# Design review: a minibinder against a Filimonas receiver domain

The target is a response regulator receiver domain-containing protein from Filimonas.

Target sequence: MNTATLTFLVDDDAAYLYGIRKLIEYHHLCDKVVPFENGQQAMDYIRTHMDDASMLPDYILLDLEMPVMDGWQFMEEFMLIEPLMARKVTVYIVSSSIDERDKQKAKSISAITDYLVKPMNTQSLREVFQFVEEG

Starting binder: DKEKKKAITIIEFIKEFAEFALEITDEEMKDFFKEIVKELLKFLVKRVGDKKFEEALEKLEKDDSDETFKEFLEILFDAYEELKQ

Computed backbone of the complex, before any changes:
Amino acid sequence: MNTATLTFLVDDDAAYLYGIRKLIEYHHLCDKVVPFENGQQAMDYIRTHMDDASMLPDYILLDLEMPVMDGWQFMEEFMLIEPLMARKVTVYIVSSSIDERDKQKAKSISAITDYLVKPMNTQSLREVFQFVEEG
Amino acid sequence: DKEKKKAITIIEFIKEFAEFALEITDEEMKDFFKEIVKELLKFLVKRVGDKKFEEALEKLEKDDSDETFKEFLEILFDAYEELKQ
Repeated sequence: MNTATLTFLVDDDAAYLYGIRKLIEYHHLCDKVVPFENGQQAMDYIRTHMDDASMLPDYILLDLEMPVMDGWQFMEEFMLIEPLMARKVTVYIVSSSIDERDKQKAKSISAITDYLVKPMNTQSLREVFQFVEEG
Repeated sequence: DKEKKKAITIIEFIKEFAEFALEITDEEMKDFFKEIVKELLKFLVKRVGDKKFEEALEKLEKDDSDETFKEFLEILFDAYEELKQ
């Protein structure tokens, strides 16, 4: 069974966090999901544990519009610490924005794997976790 | 706008979980998905404040039979098409 071990959801939308966690749970797409309500909470956690690969995520699904620290501010901090982290972390932007400027900005940042537009569904999540469809 | 996009996100989740609830035969899992739908509908009611969603939630809390869920999905789909405009 192809599962990722740990995913961080960084998003201030409680409904989105609830729905995504339930989809991941039902389809067994990863072993553990940890939600963060803004970029600062996620960044604080990562900085605290950056020397411990078992505490760092395989995937981060990162929203853009959040209070305290938005997704772009998170990426600025993330890129500074990424070379020092104990493991590779795959970052996806997941946003309701269809603004081409946001998509192009994400493409210009090598640490961002892809830009995915909400709403996310089962197929979108399987593509994030790089699973072959089970038919 | 931003609030419309957030509502669309909730509606897509509701659609997917409601379809799971209607397709699955295990009663415990069916109940699990139906509860997920009701929780997501609470988020939608809070965000949008539309009377149709409020009435749908009240109805589903009283009777969550498959037939009631199917009626709810029709209401949801109509609202979804309106929001995408």

The binder's first two helices lie across a largely helical site. Helix 1 sets Phe13 against target Tyr16, Gly19, Ile20 and Leu23, and reaches the target loop at Pro119. Helix 2 runs along target Ala15, Tyr18, Lys22 and Tyr26, while target Asp13 and Glu65 provide salt bridges.

All structures and binding changes here are computed predictions, not measurements. Each variant is built on and compared with the parent, the best design so far, and its mutations carry forward only if it becomes the new parent.

## K5R/E16F/L40A

In the starting binder, Lys5 grazes target Ser96, Glu16 hydrogen-bonds to target Thr122, and Leu40 rests on target Tyr18. Think of K5R/E16F/L40A as a large downgrade to predicted binding. No reliable complex emerges, so the new contacts are unknown. Losing a hydrogen bond and shrinking a hydrophobic side chain could both contribute.

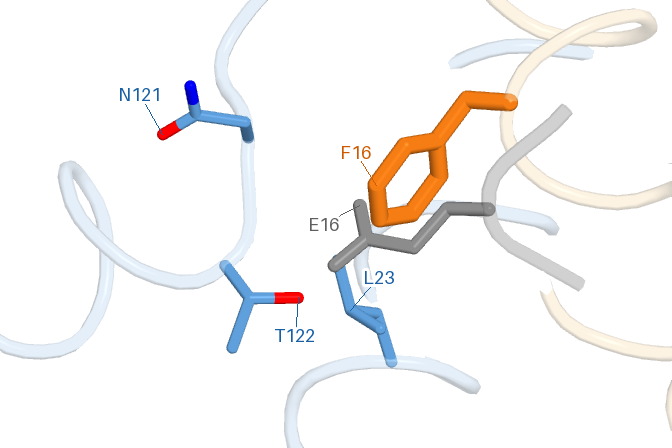
E16F near target Leu23, Asn121 and Thr122, with the old side chain gray, the new one orange and target residues blue. In every panel, a dashed line is a polar contact in that particular model; only those that persist from model to model count as bonds in the text.

## K5R

This variant changes only Lys5, the helix 1 residue that brushes target Ser96. Swapping in K5R is expected to leave the design a stronger binder, and it becomes the parent. Arg5 lies against target Ser96 and hydrogen-bonds to it. Its longer reach and broad guanidinium group probably close a gap that lysine leaves in this pose.

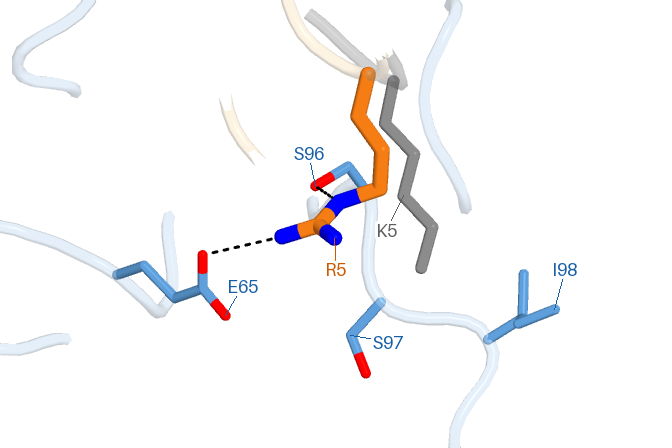
K5R with target Glu65, Ser96, Ser97 and Ile98.

## I10K/F13I/I36V

Binder Ile10 contacts target Ala15, Phe13 covers the target patch around Gly19 and Ile20, and Ile36 meets target Lys22. Relative to the parent, I10K/F13I/I36V makes a far poorer predicted binder. Its placement on the target is uncertain. A charge beside a nonpolar surface and reduced bulk elsewhere are plausible causes, but they cannot be separated.

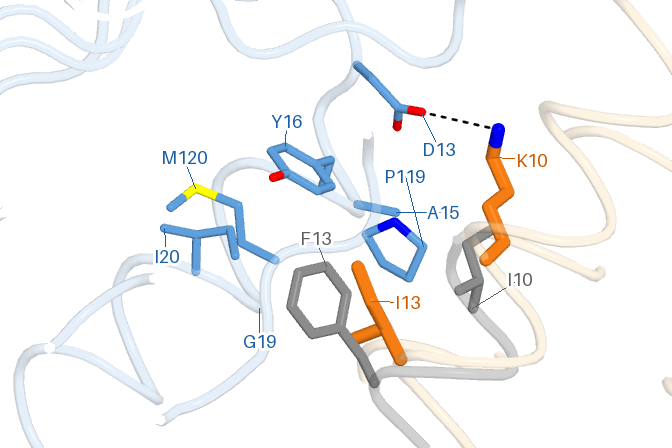
F13I and I10K among target Ala15, Tyr16, Gly19 and Ile20.

## I10V/F43I/R47K

Binder Ile10 and Phe43 share target Ala15, with Phe43 also reaching target Ala14 and Tyr18. Binder Arg47 pairs with target Asp13. The binder bearing I10V/F43I/R47K is predicted to engage the target much less tightly than the parent does. There is no dependable pose to inspect. Every replacement is smaller, suggesting that hydrophobicity and charge alone may not preserve the fit.

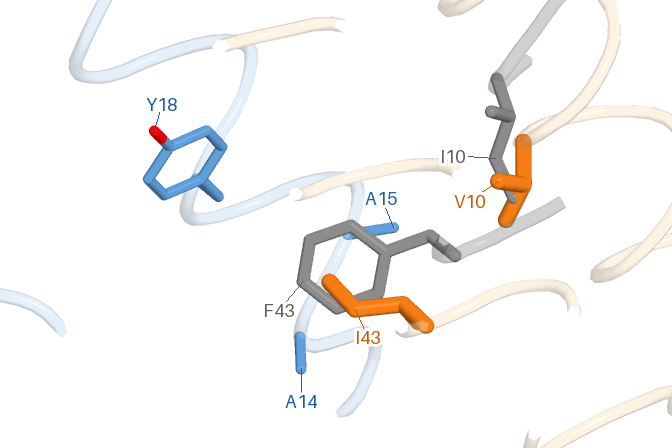
F43I and I10V beside target Ala14, Ala15 and Tyr18.

## T9D/E16D

On helix 1, Thr9 skims target Tyr16, Lys118 and Pro119, while Glu16 hydrogen-bonds to the side chain and backbone of target Thr122. The predicted effect of T9D/E16D on affinity is detrimental. Asp9 meets target Lys118 but sits near target Asp13, Asp16 finds no lasting partner, and Arg5 loses its packing against target Ser96. Like-charge repulsion and aspartate's shorter reach are both likely costs.

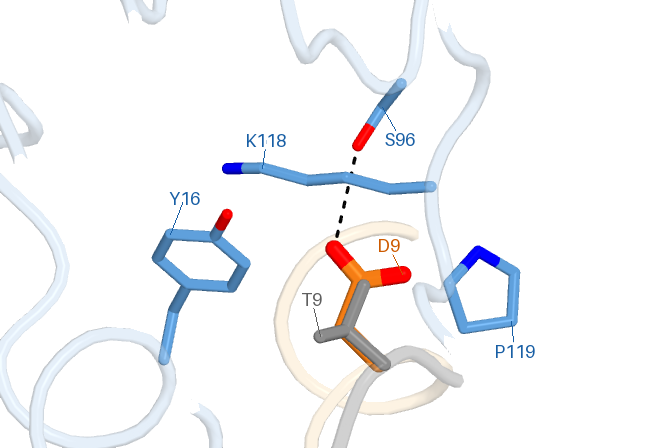
T9D with target Tyr16, Ser96, Lys118 and Pro119.

## I10L/F33Y

Ile10 on helix 1 touches target Ala15, and Phe33 on helix 2 leans on target Tyr26. The I10L/F33Y mutant looks like a large improvement in predicted binding, and it becomes the parent.

The binder shifts on the target. Leu10 keeps target Ala15, while Tyr33 settles against target Leu23 and hydrogen-bonds to target His27 and Thr122. Binder Lys6 gains a salt bridge to target Asp12, and binder Phe13 and Glu16 reach target Pro119. In exchange, Arg5 leaves target Ser96, Phe13 leaves target Leu23, and Glu16 loses its bond to the backbone of target Thr122. The new hydroxyl plausibly anchors this pose, although Leu10 may share the credit.

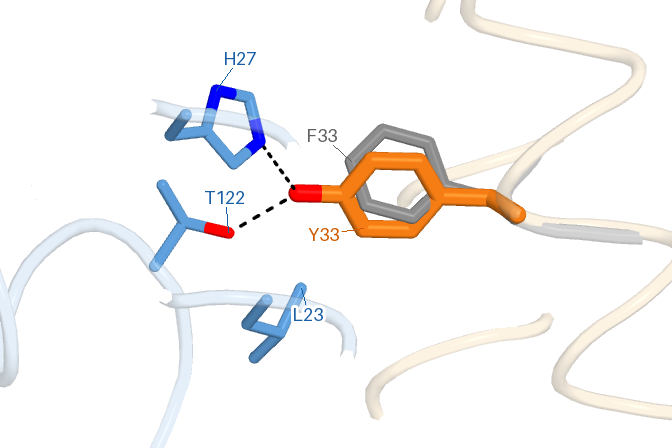
F33Y with target Leu23, His27 and Thr122, the old binder overlaid on the new pose.

## F43M

Phe43 on helix 2 covers target Ala14, Ala15 and Tyr18. Think of F43M as a downgrade to modelled binding. Met43 retains target Ala15 and Tyr18 but misses Ala14. In this parent, a narrow, flexible chain seems to cover the patch less well than a flat ring.

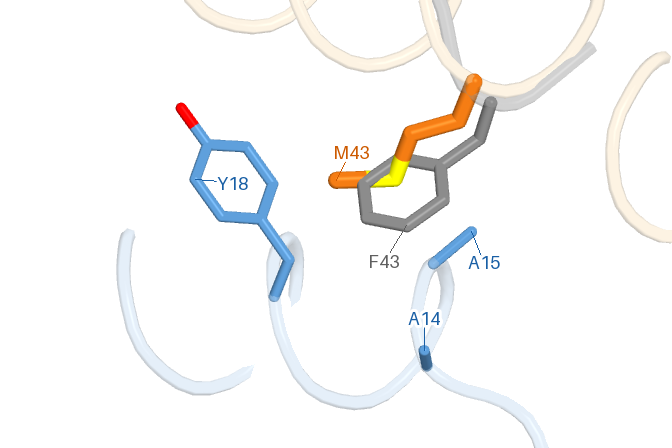
F43M against target Ala14, Ala15 and Tyr18.

## M29S

Met29, early in helix 2, lies against target Tyr26. Swapping in M29S is predicted to leave the design a weaker binder. Ser29 hydrogen-bonds to that tyrosine instead. Such a bond must compete with water, and probably does not repay the lost nonpolar contact.

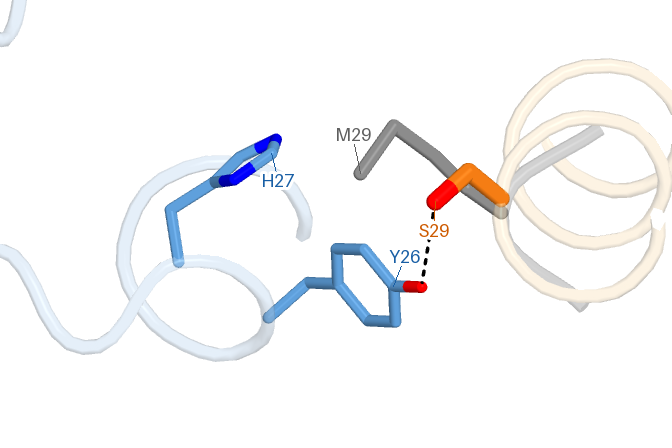
M29S beside target Tyr26 and His27.

## F13H/L40M

Binder Phe13 sits among target Tyr16, Gly19, Ile20 and Pro119, and binder Leu40 spans target Ala15 and Tyr18. Relative to the parent, F13H/L40M makes a much poorer binder in the prediction. His13 trades target Gly19 and Ile20 for Lys118, and Met40 makes only glancing contacts, though Glu16 gains packing against target Asn121. The polar ring and flexible methionine may both loosen the hold on the target helix.

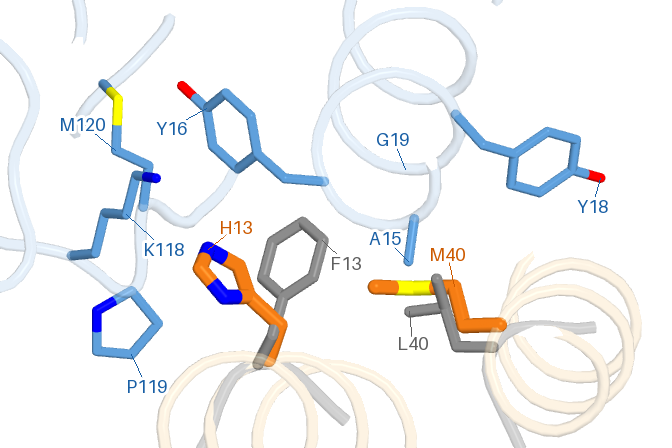
F13H and L40M with target Ala15, Tyr16, Tyr18, Gly19, Lys118 and Pro119.

## F17Y/E39R

Phe17 on helix 1 contacts target Gly19 and Leu23, while Glu39 on helix 2 lies along target Tyr18. The binder bearing F17Y/E39R is expected to engage the target less tightly than the parent does. Tyr17 keeps target Leu23, exchanges Gly19 for Asn121, and hydrogen-bonds to the backbone of target Met120. Arg39 still meets target Tyr18, but binder Leu40 no longer does, and Glu16 moves its packing from target Pro119 to Asn121. The disturbed packing may outweigh the added bond.

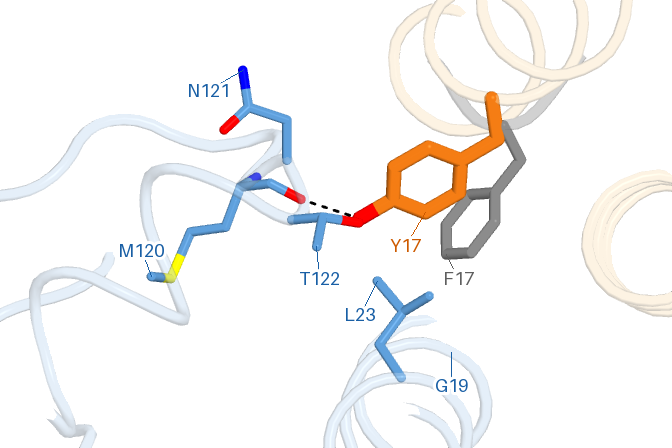
F17Y among target Gly19, Leu23, Met120 and Asn121.

## E39S

Here Glu39, which rests against target Tyr18, changes alone. The computed effect of E39S on affinity is strongly detrimental. Ser39 still touches that tyrosine and adds a hydrogen bond to it. Elsewhere, binder Lys2 gains contact with target Glu65 and Glu16 loses target Pro119. These contacts do not explain so large a drop.

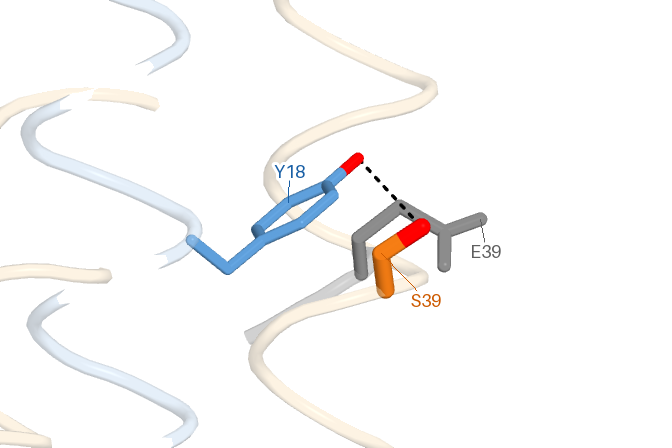
E39S next to target Tyr18.

## E12Q

Glu12 on helix 1 leans on target Pro119. For predicted binding, the E12Q mutant looks like a wash, so the parent stays. Gln12 keeps the proline contact, and binder Thr9 picks up target Ser96. Because the two side chains are nearly the same shape, charge appears to matter little here.

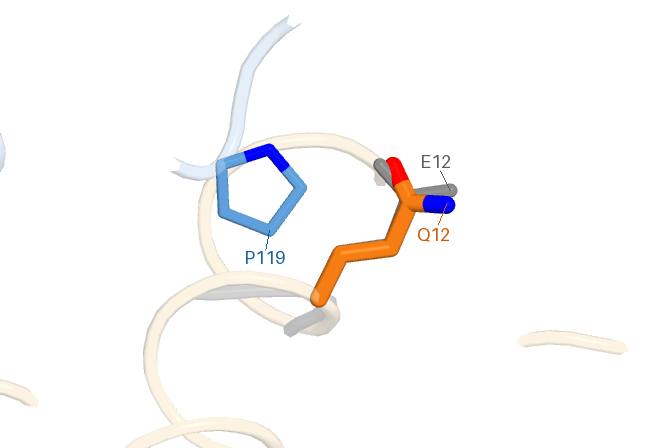
E12Q next to target Pro119.

## R5K/F32M

Arg5 forms a salt bridge with target Glu65 in this parent, and Phe32 on helix 2 spans target Lys22 and Tyr26. Think of R5K/F32M as a major downgrade to expected binding. Lys5 scarcely reaches target Glu65, and Met32 holds only target Tyr26. Either the lost ion pair or the lost cover over the target lysine's aliphatic stem could be responsible.

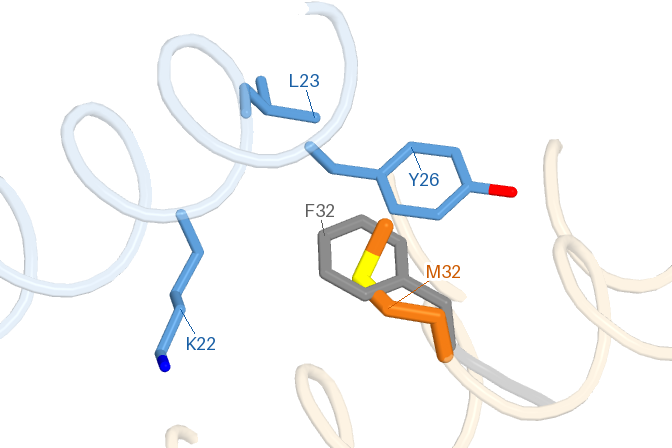
F32M with target Lys22, Leu23 and Tyr26.

## F13I/E16R/F32Q

Binder Phe13 fills the patch around target Gly19, Glu16 touches target Pro119 and hydrogen-bonds to target Asn121, and Phe32 covers target Lys22 and Tyr26. Swapping in F13I/E16R/F32Q is predicted to leave a far weaker binder. Ile13 loses target Gly19 and Ile20, Arg16 loses the hydrogen bond, and Gln32 loses target Lys22. Histidine at position 13 gives up the same contacts, suggesting that phenylalanine's size and nonpolar face suit that spot.

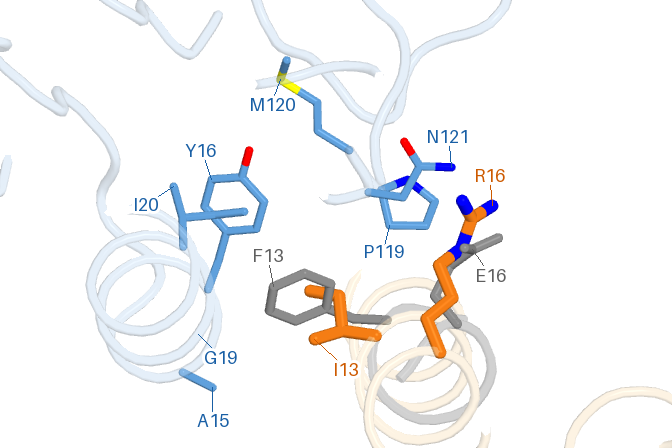
F13I and E16R among target Tyr16, Gly19, Ile20, Pro119 and Asn121.

## L40S/F43M

Leu40 and Phe43, a turn apart on helix 2, both contact target Ala15 and Tyr18. Relative to the parent, L40S/F43M makes a much poorer modelled binder. Ser40 only brushes target Tyr18, and Met43 again misses target Ala14. The loss exceeds that of F43M alone, which suggests that position 40 needs hydrophobic bulk.

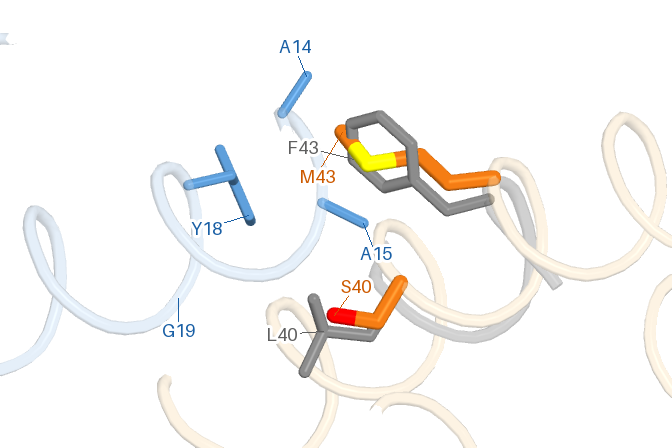
F43M and L40S with target Ala14, Ala15, Tyr18 and Gly19.

## R5K/Y33F/I75L

Arg5 pairs with target Glu65, and Tyr33 touches target Leu23 while bonding to target His27 and Thr122. Ile75, on binder helix 4, has no regular target contact. The binder bearing R5K/Y33F/I75L is predicted to engage the target far less tightly than the parent does. Neither Lys5 nor Leu75 holds a target partner, and Phe33 returns to target Tyr26. This fits an anchoring role for the hydroxyl without isolating it.

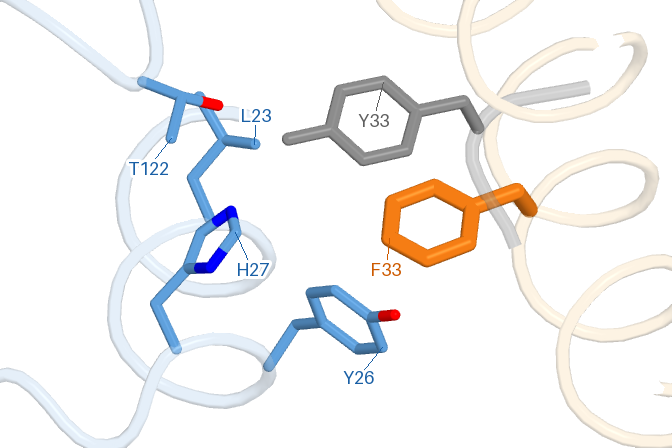
Y33F with target Leu23, Tyr26, His27 and Thr122.

## L10P/E39A

Binder Leu10 sits on target Ala15, and Glu39 on target Tyr18. The expected effect of L10P/E39A on affinity is severely detrimental. The binder cannot be placed reliably. Proline lacks the backbone amide hydrogen a helix needs and probably distorts helix 1, while shortening residue 39 may also hurt, as in E39S.

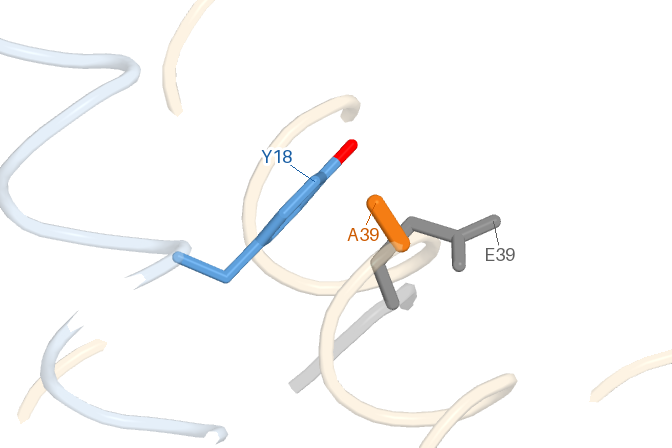
E39A beside target Tyr18.

## T9Q/E12M/I36Y

Binder Thr9 lightly touches target Ser96 and Lys118, Glu12 meets target Pro119, and Ile36 contacts target Tyr18 and Lys22. The T9Q/E12M/I36Y mutant looks like a long step backward in predicted binding. In a shifted pose, Gln9 meets target Tyr16 and Pro119 and bonds to the backbone of target Met120. Met12 adds target Asn121, and Tyr36 keeps only target Lys22.

Despite gains at binder Lys2, Phe13 and Glu16, the salt bridges from Arg5 and Lys6 disappear, and Phe13 leaves target Pro119. The bulkier side chains may push the binder out of its better arrangement.

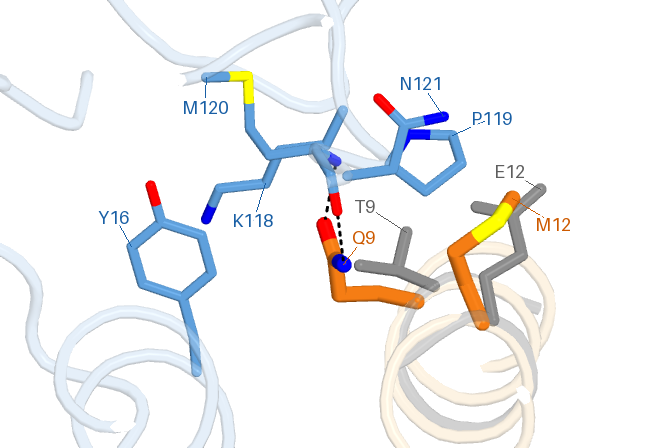
T9Q and E12M with target Tyr16, Pro119, Met120 and Asn121, the old binder overlaid on the new pose.

## R5K/F17L/F43M

Arg5 pairs with target Glu65, Phe17 contacts target Gly19 and Leu23, and Phe43 covers target Ala14, Ala15 and Tyr18. Think of R5K/F17L/F43M as an upgrade to predicted binding, and as the new parent. Lys5 keeps the salt bridge, Leu17 touches target Leu23, and Met43 holds target Ala15 and Tyr18. Binder Phe13 also regains target Leu23.

The smaller Leu17 may let Phe13 seat more fully. However, F17L is never tested alone and F43M by itself is unfavorable, so the gain belongs to the combination.

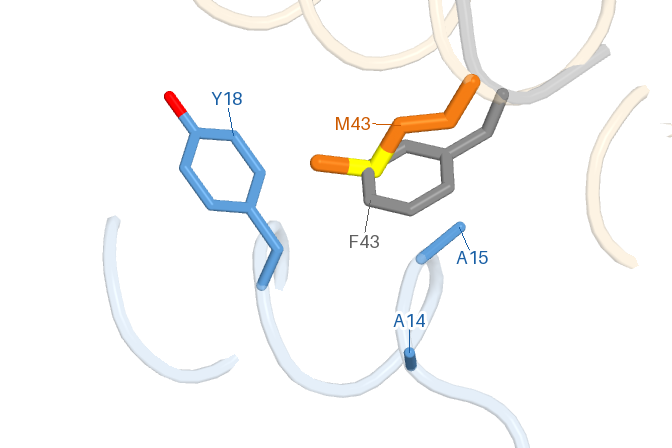
F43M beside target Ala14, Ala15 and Tyr18.

## I10L/F17L/F33Y/F43M: the resulting design

That last variant is the best overall, with a confidently modelled interface and far better predicted binding than the start. It carries I10L/F17L/F33Y/F43M, with position 5 back at lysine.

Final binder: DKEKKKAITLIEFIKELAEFALEITDEEMKDFYKEIVKELLKMLVKRVGDKKFEEALEKLEKDDSDETFKEFLEILFDAYEELKQ

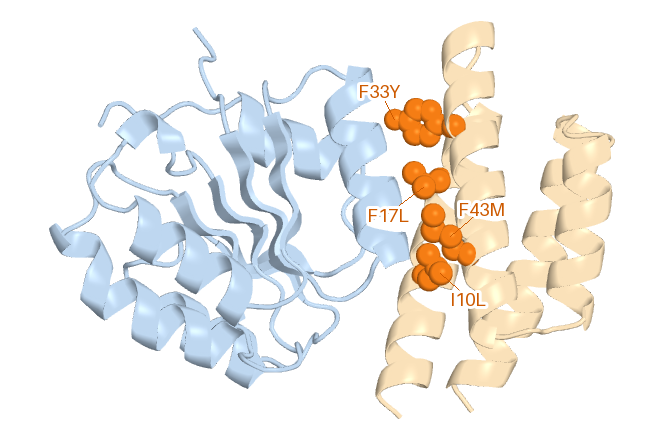
The final complex, with the target pale blue, the binder pale orange and side chains that differ from the start as orange spheres.

The predictions favor continuous nonpolar cover of the target helix from Ala15 to Tyr26. Binder Phe13 is central, supported by Leu10, Leu17, Met29, Phe32, Ile36 and Leu40. Position 43 takes a large hydrophobic residue, with methionine's value depending on the accompanying mutations. Tyrosine is favored at 33, where it can bond to target His27 and Thr122.

Around this core, the favored design sets basic residues at 5, 6 and 47 against target Glu65, Asp12 and Asp13, respectively. It keeps glutamate at 39, while position 12 accepts glutamate or glutamine. The predictions disfavor serine at 29, 39 and 40, even where it adds a hydrogen bond. On the less direct evidence of combined mutations, they also argue against replacing Phe13, putting lysine or proline at 10, placing an acid near target Asp13, and adding bulk at 9 and 36.